# A minibinder against a bacterial DUF1285 protein

Our target was a bacterial DUF1285 domain-containing protein.

Target sequence: MRSVEDDLQPCLIYIDKEGRWFHKGVEMVRREFVQSFYQQMEMDDAGRYVILWGGERCYVDVEDTAFVVNRVSSPGEKEGEGTGFKIRLSDDTEEELMPDTLYLGENNILYCKVKEGNFPARFNRAAYYQLTAHVEPGEEGYVLPVNGRKFTIGSKDA

Starting binder: NGRAVAIFFRMLYKKFQQLMDDAKADGEITADERDELMEELDALFETAVADALDEADPDSDRKYVRNFRKFRRINRKIRALKNR

All structures and changes in binding here were computed, not measured.

## Binder helices 1 and 3

We began with Asp61 to Asn, in the binder's third helix. The starting design had no reliable pose, so Asp61's partners were unknown. The variant's predicted interaction kept about the strength of the parent sequence, meaning the best design so far. Its placement remained uncertain, and the swap was set aside.

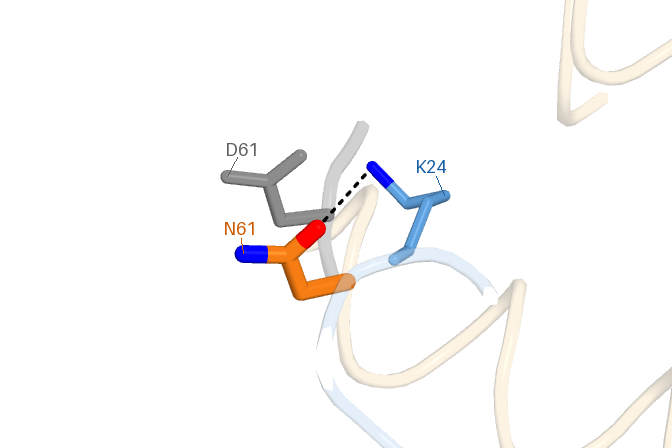
Asp61 to Asn near the target's Lys24, with the old side chain gray, the new one orange and target residues blue. These views use one predicted model apiece and draw its polar contacts as dashes; a bond that most other predictions lack is treated as absent in the text.

Next came Phe8 to His in helix 1, again with no known contacts. Predicted affinity declined, so Phe8 stayed. Histidine is more polar, but without a trustworthy pose no contact could explain the loss.

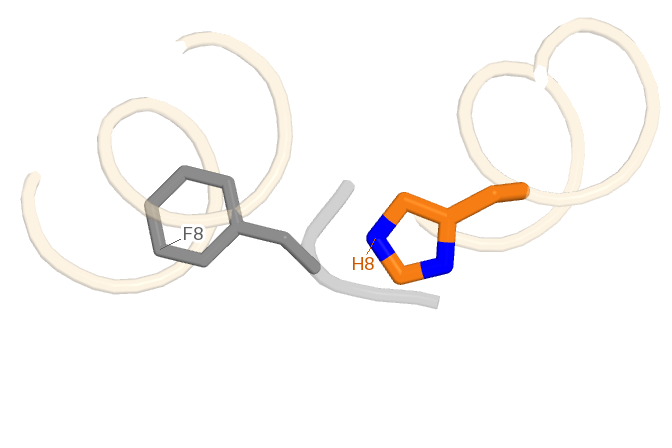
Phe8 to His, with the old binder laid onto the new pose and no target residue near enough to draw.

Ala4 to Leu enlarged another helix 1 residue whose partners were unknown. This one was dropped, as it was expected to bind worse. It too lacked a settled placement, leaving the cause open.

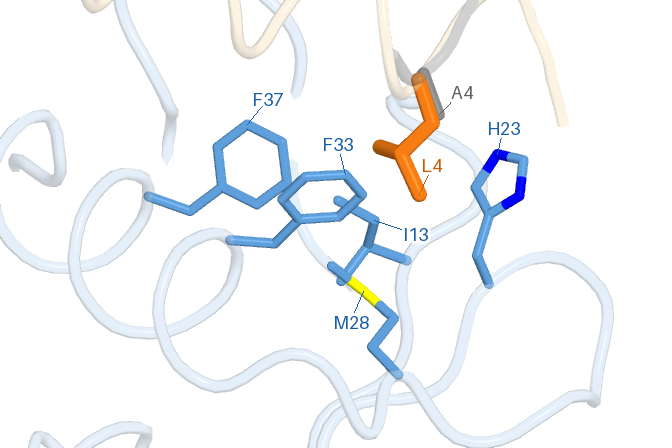
Ala4 to Leu, the old binder laid onto the new pose, with the target's Ile13, His23, Met28, Phe33 and Phe37.

Further along that helix, still without assignable contacts, came Lys15 to Ile. The modelled interaction gained greatly in strength, and this became the parent sequence. The binder now had a credible pose, with Ile15 against the target's Ser36, Phe37 and Trp53. That largely aromatic patch probably welcomed a hydrocarbon side chain where burying a charge had been costly.

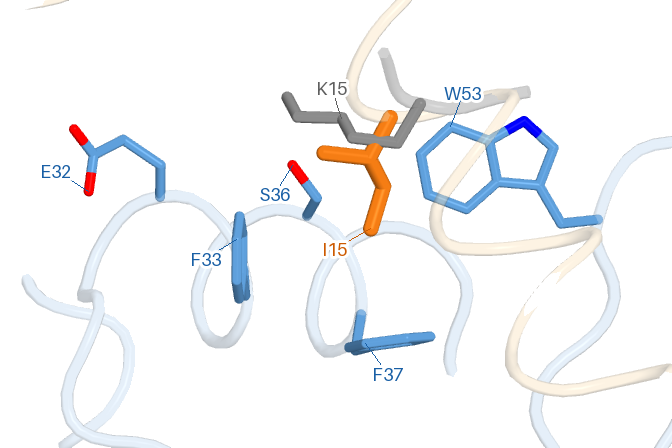
Lys15 to Ile among the target's Glu32, Phe33, Ser36, Phe37 and Trp53.

## Around the target's Trp53 and Phe33

Lys14 to Asp reversed the charge of a binder residue lying against the target's Trp53 and Gly54. Predicted affinity held steady, and Lys14 stayed. Asp14 touched Trp53 and hydrogen-bonded to it, and binder Phe68 reached target Val26, but the binder's Ile7 and Met11 lost some packing. The gains and losses may have cancelled.

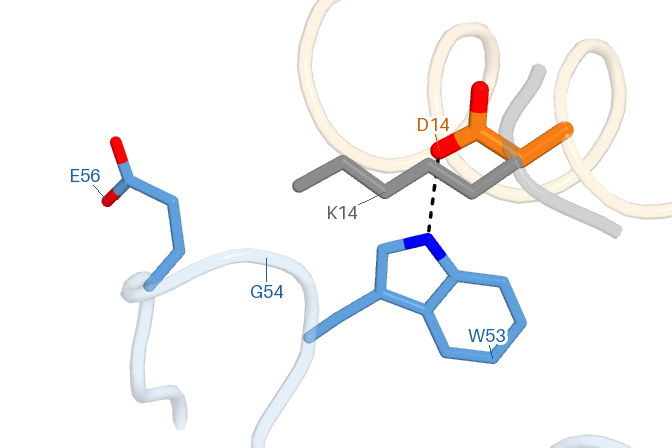
Lys14 to Asp beside the target's Trp53, Gly54 and Glu56.

In binder helix 3, Arg72 to Val replaced a residue that only grazed the target's Phe33. The prediction was no real gain or loss, so the parent sequence stood. Valine merely brushed target Arg30 and Phe33, and binder Tyr64 lost its hydrogen bond to the backbone of target His23. Neither side chain seemed to contribute much here.

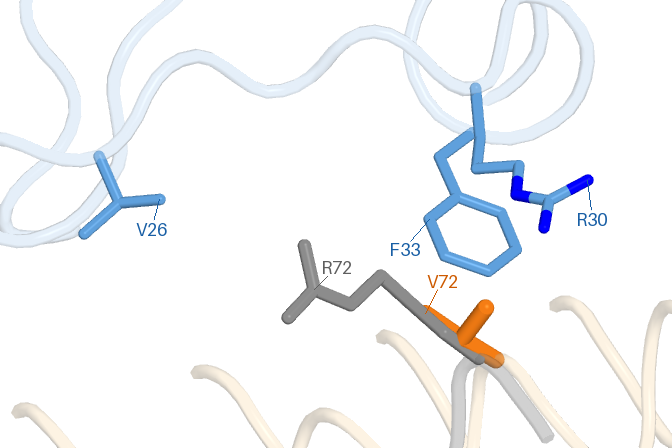
Arg72 to Val near the target's Val26, Arg30 and Phe33.

Ile15 to Val trimmed a carbon from the side chain resting on the target's Ser36, Phe37 and Trp53. The computed interaction stayed about as strong, and Ile15 was retained. Valine reached the same partners, suggesting that either branched, nonpolar residue could cover this patch.

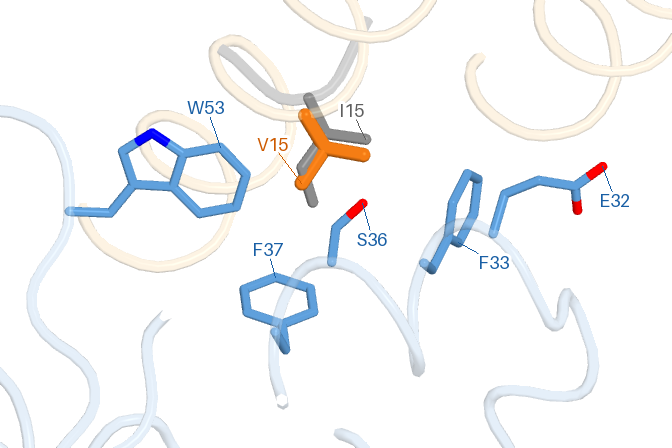
Ile15 to Val among the target's Glu32, Phe33, Ser36, Phe37 and Trp53.

## The early turns of binder helix 1

Two swaps then came together, Ala4 to Glu and Val5 to Ala. Ala4 had sat against the target's Pro10 and Leu12, and Val5 against its Lys24. Predicted affinity declined sharply, and both were discarded. The binder could no longer be placed reliably. A charge beside nonpolar residues might have hurt, as might the loss of valine's bulk, but neither swap was tried alone.

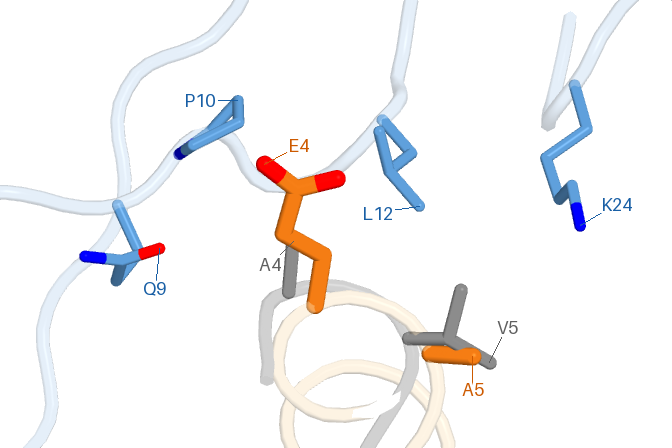
Ala4 to Glu and Val5 to Ala, with the target's Gln9, Pro10, Leu12 and Lys24.

Ile7 to Lys put a positive charge where the binder touched the target's Gln9 and Glu56. The variant was predicted to bind worse and was dropped. Yet Lys7 formed a salt bridge with target Glu56, touched Cys58 and hydrogen-bonded to the backbone of Arg57. Meanwhile binder Ala4 lost target Pro10, and binder Met11 lost target Ile51 and Glu56. The new polar contacts apparently did not repay the disturbed packing.

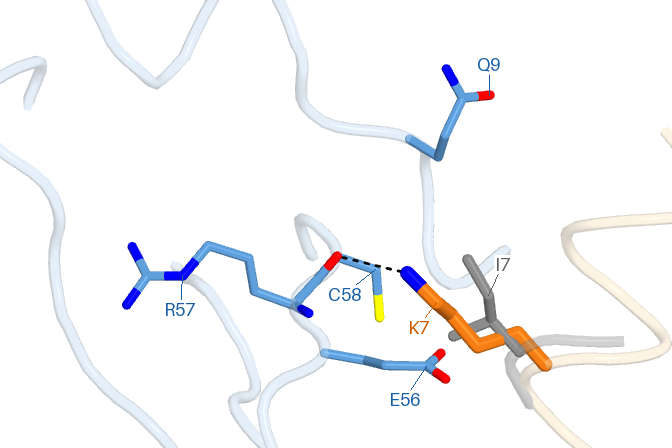
Ile7 to Lys beside the target's Gln9, Glu56, Arg57 and Cys58.

One turn along, Met11 to Arg replaced a side chain nestled among the target's Phe37, Ile51, Glu56, Arg57 and Cys58. The modelled interaction lost a great deal of strength against the parent sequence, so Met11 stayed. No dependable pose remained. Arginine is long and flexible like methionine, but its charged tip was probably unsuited to the pocket's nonpolar lining.

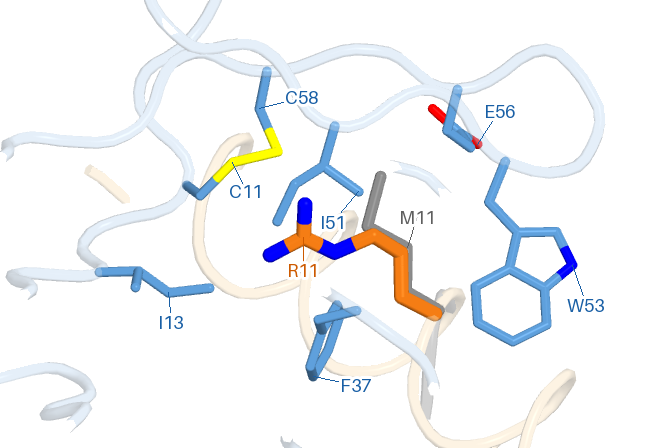
Met11 to Arg, laid onto the earlier design's pose, with target residues including Phe37, Ile51, Trp53 and Cys58.

## The target's stretch from His23 to Arg30

Back in helix 3, Arg76 to Asp changed a binder residue that sat close to the target's Arg30, positive beside positive. Predicted affinity improved greatly, and the swap joined Ile15 in the parent sequence. Asp76 made a salt bridge with Arg30, so the likely reason was repulsion turned into attraction. The binder's Asn75 and Arg72 also gained hydrogen bonds to Arg30, the latter a backbone bond, although Arg72 now brought its own positive charge close.

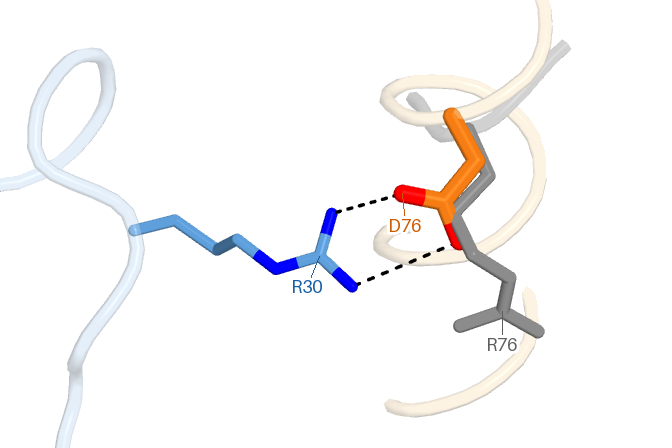
Arg76 to Asp opposite the target's Arg30.

Phe8 to Val removed a binder ring that lay against the target's Ile13, His23, Met28 and Phe37. This variant was dropped, with far worse binding expected. Valine touched only the target's Cys11 and His23, and binder Arg3 lost contact with target Gln9. Taken with the earlier histidine result, this suggested that the site needed both size and hydrophobicity.

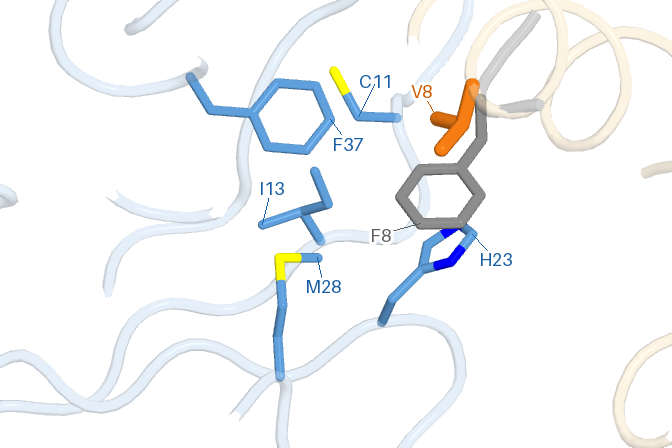
Phe8 to Val among the target's Cys11, Ile13, His23, Met28 and Phe37.

Asp61 to Ser revisited a binder residue that by now formed a salt bridge with the target's Lys24. The computed interaction lost strength, and Asp61 stayed. Serine found no lasting partner, and binder Asn1 lost a hydrogen bond to target Gln9. The missing charge pair was the likely cause. Asparagine had perhaps cost nothing earlier because that binder had no settled pose to support the bridge.

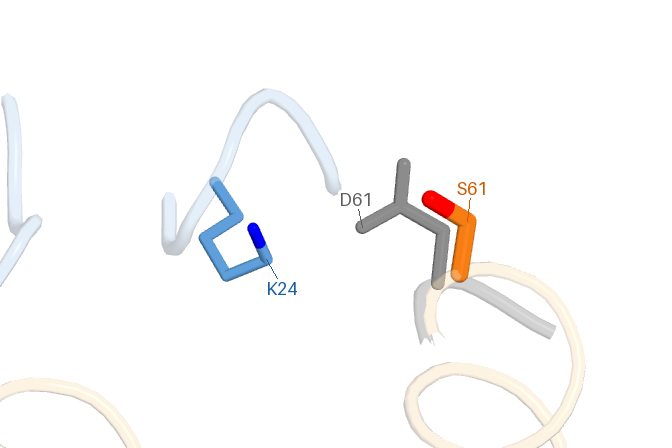
Asp61 to Ser near the target's Lys24.

Another variant paired Phe16 to Leu with Arg72 to Glu. Phe16 had leaned on the target's Phe33, while Arg72 lay against the similarly charged target Arg30, with a backbone hydrogen bond between them. Predicted affinity improved, and both swaps entered the parent sequence.

Leu16 still touched Phe33, and Glu72 rested against Arg30 without a salt bridge. Binder Asn75 moved its hydrogen bond from Arg30 to target Glu32, binder Phe68 reached target Val26, and binder Arg79 no longer sat close to Arg30. Less repulsion around Arg30 was a plausible reason, but neither swap could be credited alone.

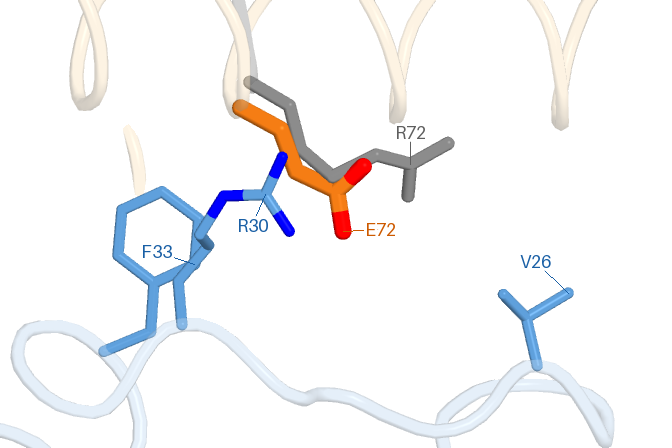
Arg72 to Glu with the target's Val26, Arg30 and Phe33.

## The binder's amino terminus

Asn1 to Leu changed a loop residue that only skimmed the target's Gln9 and Leu12. Predicted binding showed neither a clear gain nor a clear loss, so Asn1 stayed. Leucine did settle against Leu12, but a contact at a presumably mobile chain end may have been worth little.

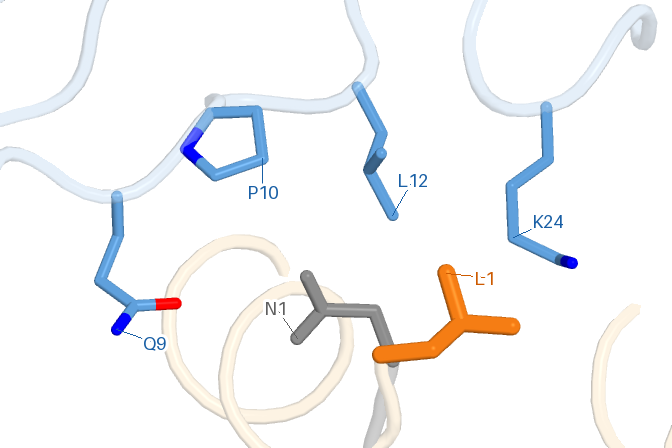
Asn1 to Leu near the target's Gln9, Pro10, Leu12 and Lys24.

## The whole interface

The best design overall carried Lys15 to Ile, Phe16 to Leu, Arg72 to Glu and Arg76 to Asp, and was predicted to bind far better than the start.

Its sequence: NGRAVAIFFRMLYKILQQLMDDAKADGEITADERDELMEELDALFETAVADALDEADPDSDRKYVRNFRKFERINDKIRALKNR

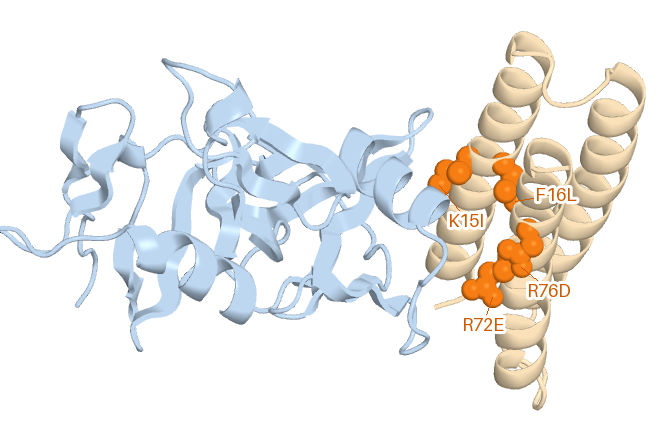
The final complex, target pale blue and binder pale orange, with side chains that differ from the start as orange spheres.

So what did this target want? The predictions favored a nonpolar face on binder helix 1, covering the target's Phe33, Phe37 and Trp53. That meant a large hydrophobic ring at position 8, methionine at 11, and isoleucine or valine at 15, with Ile7, Leu12 and Leu16 alongside.

On binder helix 3, they favored acidic side chains at 76 and 61, facing the target's Arg30 and Lys24 respectively. The binder's Tyr64, Phe68, Asn75 and Arg79 added modelled contacts but were never varied, while positions 1, 14 and 72 tolerated the swaps tried.

The predictions argued against positive charge at binder positions 7, 11, 15 and 76, against a smaller or more polar residue at 8, and against leucine at 4 or Glu4 combined with Ala5. Above all, they favored keeping the nonpolar center filled and pairing opposite charges around it.